# Fitting a minibinder to a hydrophobic helix and its neighbouring loops

The chemical problem here was how to cover a greasy surface with few polar handles: a leucine-rich helix, flanked by phenylalanine-bearing loops and short stretches of strand. It belonged to a protein of the polyketide cyclase / dehydrase and lipid transport family, possibly represented by just one domain. All structures were predicted, and the binding outcomes were computed from them rather than measured.

Target: MVVYFECITKTSTPREEMFDRARNIDTHRASMAKSREEAIAGTTTGLITLGEEVTWRAWHFGVPLRMTNRITAMQAPEYFIDEQVRGPFKTFRNVHEFTADHTGCTMIDRIEFQAPFGLLGQLAEKLVLTKYLRKLIEERNRHLALVIAADT

Starting 94-residue binder: PSELAALLAEILREAEELARESGDDDDEDVEEVRAFLERFVERVGGSGDVSLAAVASLSPSEFASAAGDDDGDASELAFMLSMLLFHIDRRQQQ

Binder helices 1 and 2 met target L119, L120 and L123, while helix 5 lay between the target's helix and its F61 and F117 loops. Each step altered the incumbent, the best design up to that point. Throughout, replaced residues are the binder's and the residues they touch are the target's.

## Helix 1 and the adjoining loop

Step 1 combined I11->N and D29->G. Once these were made, the predicted interaction was severely undermined, and the binder could not be placed reliably. I11 had grazed target L120 and L123, and D29 had rested against L119. A polar amide beside leucines or a flexible glycine in helix 2 could each have been responsible.

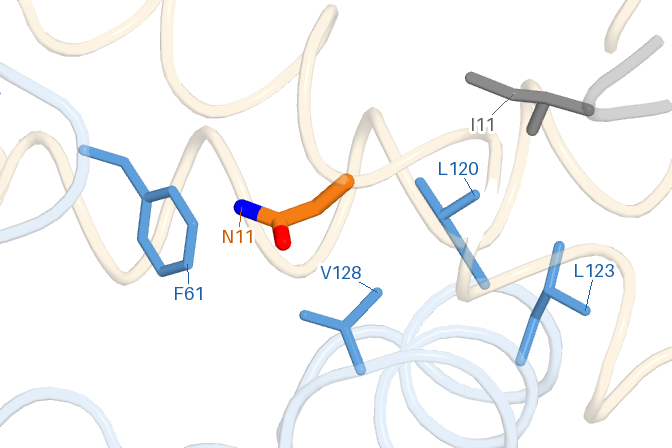
I11->N laid onto the earlier pose near target F61, L120, L123 and V128, with the old side chain gray, the new one orange and target residues blue. Only one of the repeated predictions is pictured each time, with dashes for its possible hydrogen bonds; the description keeps to bonds found in a majority of the models.

Step 2 tried D24->G which, per the model, probably left affinity about unchanged. This loop position had no stable contact with the target before or after, so the starting design stayed.

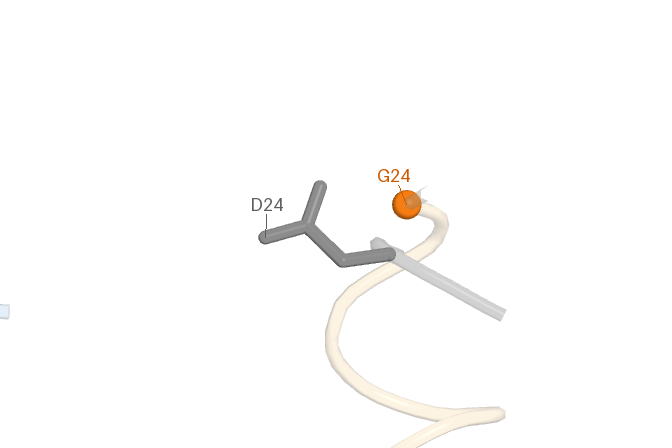
D24->G, with no target residue near enough to draw.

For D24->N in step 3, the predicted binding outcome was a wash. Asparagine also stayed clear of the target, suggesting that the charge here mattered little.

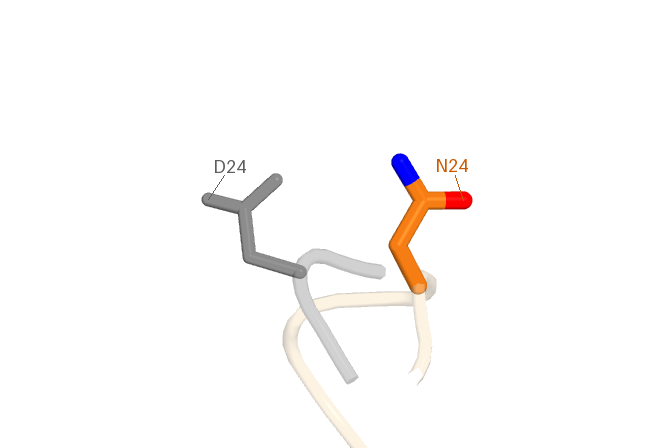
D24->N, with no target residue within drawing range.

Benchmarked against the incumbent, the A15->L variant of step 4 ranked lower for predicted binding. Alanine had touched target L119, and leucine reached L120 and L123 too. However, binder A19 and V33 lost L119, and F36 lost L120. The larger side chain seemed to prop its neighbours off the target.

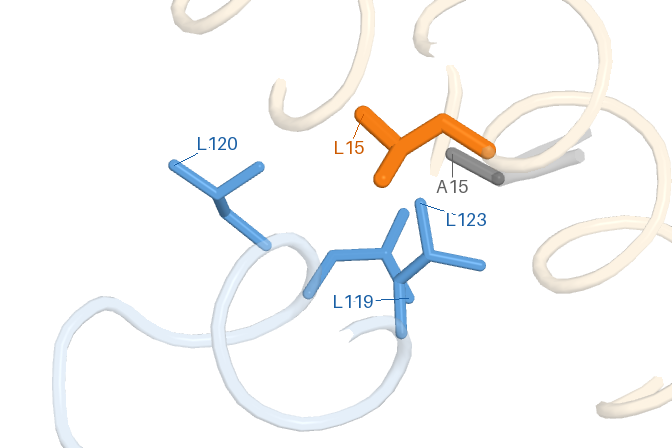
A15->L beside target L119, L120 and L123.

## Helix 5 and the helices alongside it

The pair in step 5, V30->A and M80->S, badly underperformed the incumbent in the prediction. No dependable pose emerged. V30 had only brushed target L119, whereas M80 had lain against P116, F117, G121 and A124. Putting a small hydroxyl into that nonpolar recess was the likelier cause, though it was not tested alone.

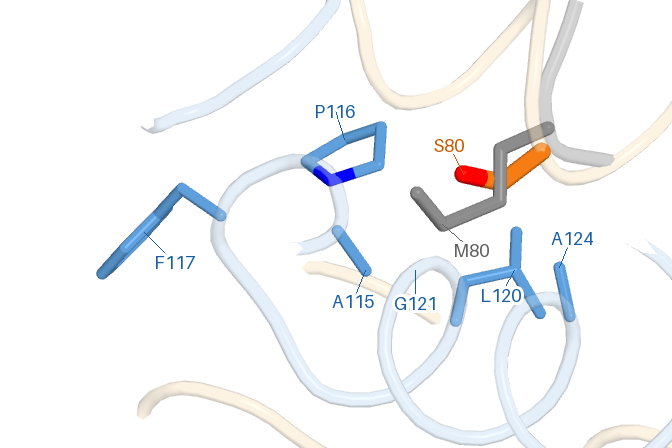
M80->S among target A115, P116, F117, L120, G121 and A124.

Once L84->G and H87->E were made in step 6, the modelled interaction was greatly weakened, and the docking became uncertain. L84 had covered target L120, L123 and A124, and H87 had covered L127 and V128. Stripping away a leucine and bringing a carboxylate against hydrocarbon were both plausible liabilities.

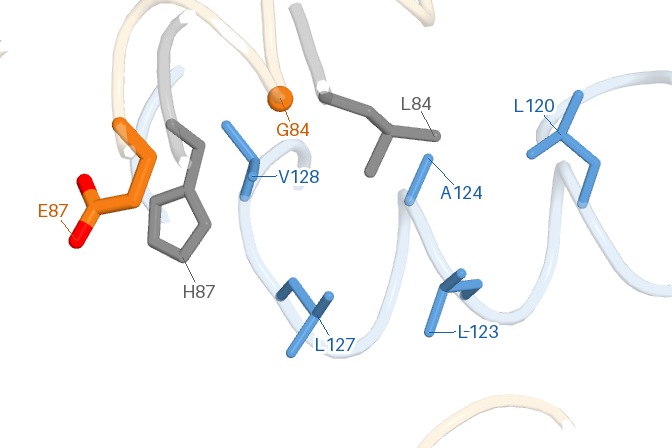
L84->G and H87->E facing target L120, L123, A124, L127 and V128.

Step 7 brought together V30->A, S75->D and E76->L, which, per the model, probably lowered affinity sharply. V30 had skimmed target L119, S75 had skimmed V63, P64 and L65, and E76 had leaned on G87, P88 and F117. Without a trustworthy new pose, I could not apportion the loss.

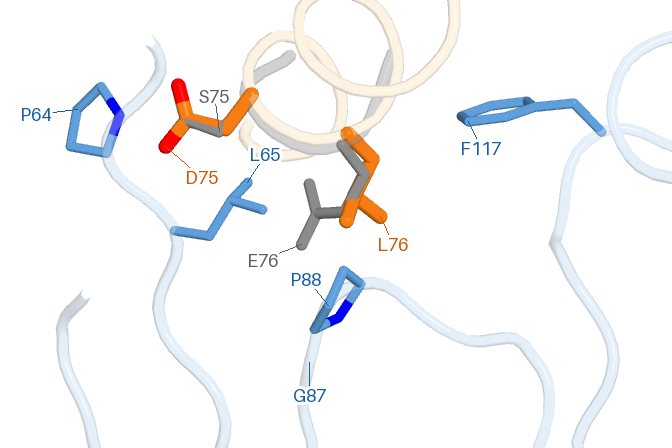
E76->L and S75->D near target P64, L65, G87, P88 and F117.

The predicted outcome for A19->E in step 8 was a loss. Alanine had sat against target L119, but glutamate scarcely reached it, perhaps because a carboxylate prefers water to a leucine surface.

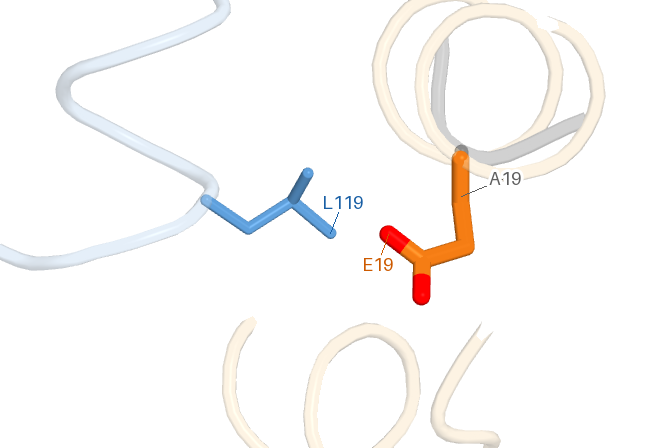
A19->E next to target L119.

Set against the incumbent, step 9's variant, V33->I with E76->D, ranked far lower for predicted binding and had no convincing pose. V33 had fitted against target L119 and L120, where another carbon might have crowded it. Aspartate, a poorer helix former than glutamate, might also have disturbed the contact with P88 and F117. The starting design remained the incumbent.

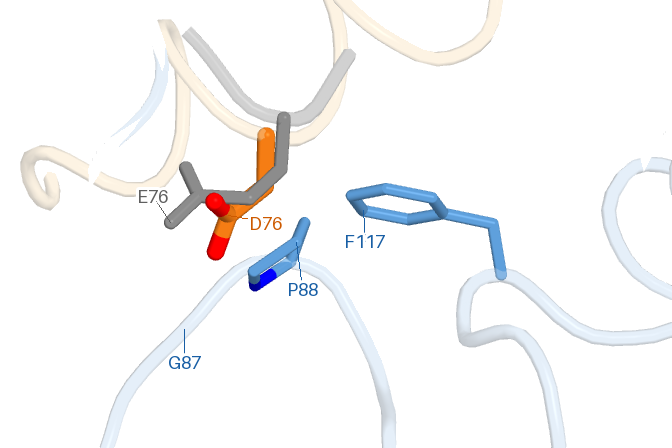
E76->D beside target G87, P88 and F117.

## Helix 5 against the strands and loops

The pair in step 10, A56->R and S75->P, outperformed the incumbent in the prediction and was carried forward. Position 56 in helix 3 had no consistent target contact either way, and proline brushed target V63, P64 and L65 as serine had. Elsewhere, binder F63 gained target V63, binder S82 hydrogen-bonded to the F61 backbone, and M80 lost A124. Proline may have stiffened the start of helix 5, but its effect was not separated from the arginine's.

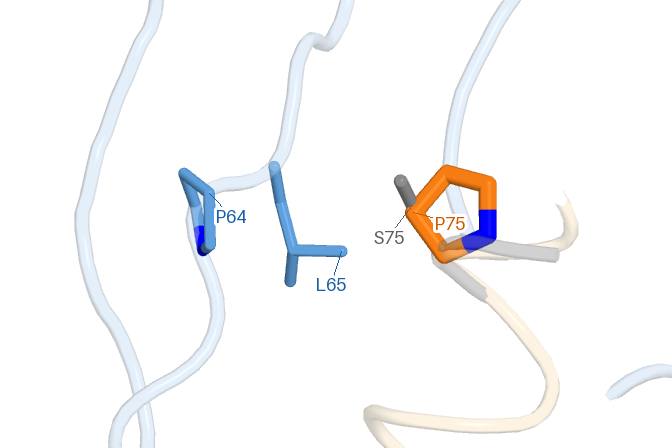
S75->P near target P64 and L65.

Once M83->A was made in step 11, the predicted interaction was undermined. Alanine kept target F61 and V128 but lost L129, and binder F63 left target V63. Binder L84 gained L127, and H87 hydrogen-bonded to that residue's backbone, apparently too little compensation in this setting.

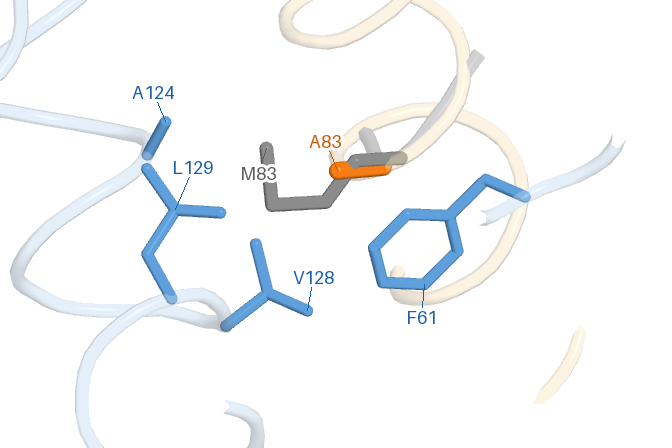
M83->A amid target F61, A124, V128 and L129.

Step 12 tried L77->I, which the model expected to lower affinity. Both isomers touched target F117. Binder M80 regained A124, but the contacts from binder F63 and S82 disappeared. Branching close to the backbone may have suited this helical position poorly.

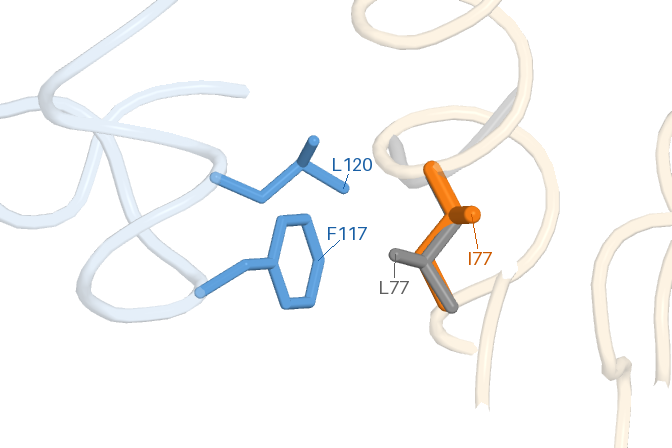
L77->I beside target F117 and L120.

For A78->R in step 13, the computed binding outcome was a gain, and it became the incumbent. Arginine lay against target V63 as alanine had, possibly using its aliphatic stem, and binder M80 gained G121 and A124. Binder P60 lost target W59, and the F63 and S82 contacts vanished here too, so their loss alone could hardly explain step 12.

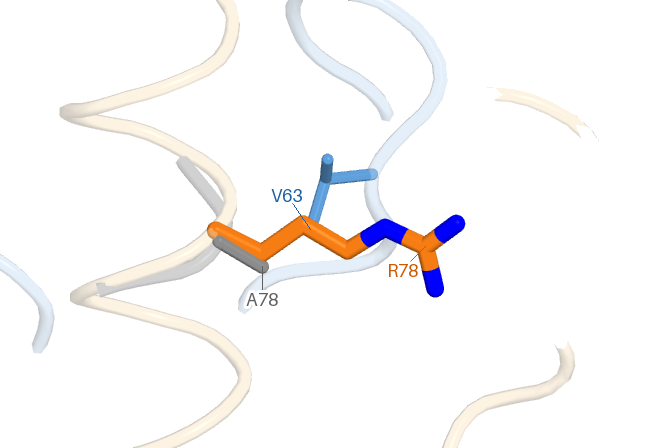
A78->R against target V63.

## The hydrophobic face of helix 5

Benchmarked against the incumbent, step 14's combination of E76->A, M80->I and F86->I ranked higher for predicted binding and was adopted. A76 kept target P88 and F117 without bringing a charge. I80 retained P116, F117 and A124, trading A115 and G121 for L120. I86 still touched F61, and binder M83 gained A124. Compact nonpolar side chains may have seated the helix better, though no single replacement could take the credit.

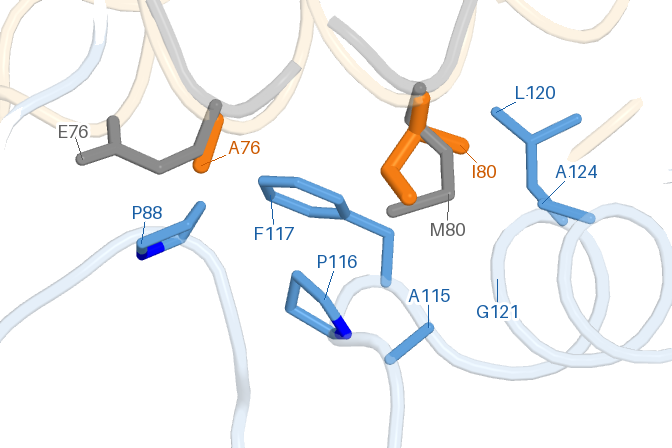
M80->I and E76->A among target P88, A115, P116, F117, L120, G121 and A124.

Step 15 revisited M83->A, which roughly matched the new incumbent in the prediction and was not kept. Alanine held target F61 and V128 and lost A124 and L129, while binder E14 gained L127 and F79 gained F89. The contrast with step 11 suggested that methionine's value depended on the surrounding packing.

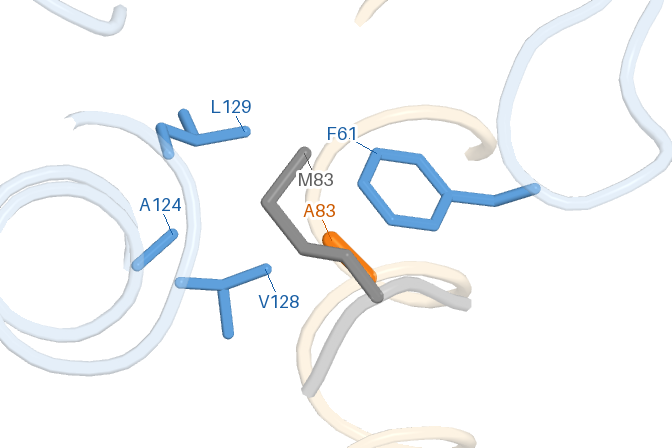
M83->A in the updated binder, near target F61, A124, V128 and L129.

Once A19->G and L77->M were made in step 16, the modelled interaction was essentially preserved, and the incumbent stayed. Glycine loosened the contact with target L119, while methionine kept F117 and reached L120. The effects may have cancelled, or both may have been small.

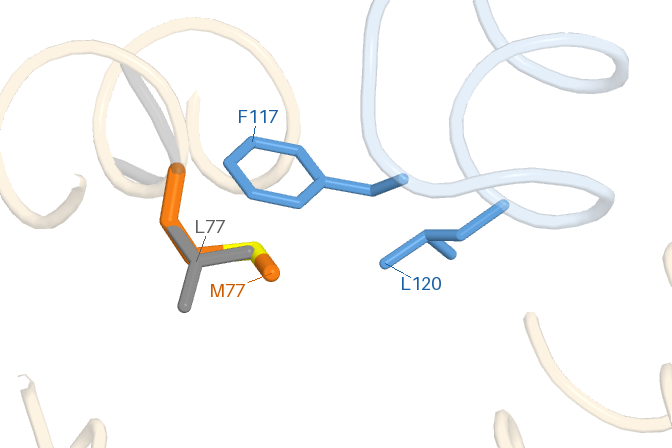
L77->M beside target F117 and L120.

Step 17 combined S22->L, L77->M and M83->A, which, per the model, probably did little to affinity. Serine had made no lasting contact, and leucine only grazed target L119 and Q122. M77 again added L120, A83 again gave up A124 and L129, and binder E14 and F79 gained L127 and F89. The contacts shifted without evident benefit, and the incumbent stayed.

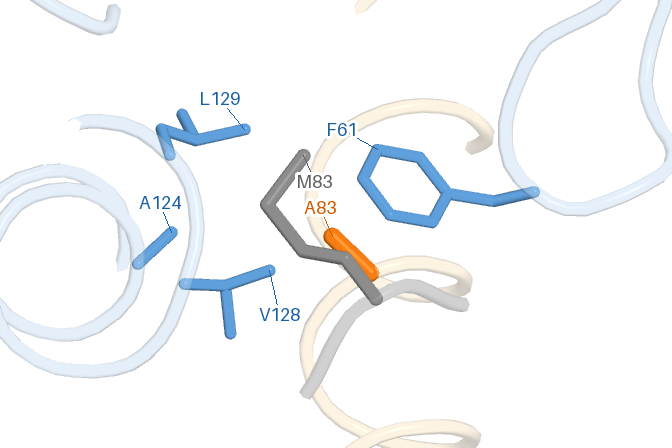
M83->A with target F61, A124, V128 and L129.

## What this target wants from a binder

The best design was that of step 14, carrying A56->R, S75->P, E76->A, A78->R, M80->I and F86->I. Its predicted binding ranked far above the start, with a confidently modelled interface.

Final sequence: PSELAALLAEILREAEELARESGDDDDEDVEEVRAFLERFVERVGGSGDVSLAAVRSLSPSEFASAAGDDDGDAPALRFILSMLLIHIDRRQQQ

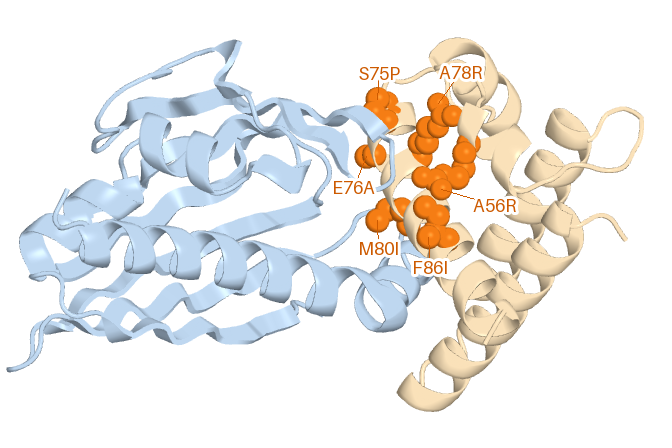
The final complex, with the target pale blue, the binder pale orange and side chains that differ from the start as orange spheres.

The predictions favored a largely nonpolar face on helix 5. Binder F79 lay against target H60, F61, L65, P88 and L129, I80 and L84 covered the target helix around L120 and A124, and H87 met L127 and V128. At the edges, the favored set was alanine at 76, leucine or perhaps methionine at 77, arginine at 78 and isoleucine at 86, with P75 and R56 adopted as a pair. Methionine at 83 was the safer choice, although alanine was tolerated in the later background.

Around target L119, the predictions favored small side chains at binder 15 and 19, alongside hydrophobic L18, V33 and F36. Binder E21 supplied a salt bridge to target K126, though neither it nor F79 was varied.

The replacements to avoid, by these predictions, were leucine at 15, glutamate at 19 and isoleucine at 77. Putting polar residues or glycine at 11, 80 or 84 also looked risky, although that evidence came only from combined replacements.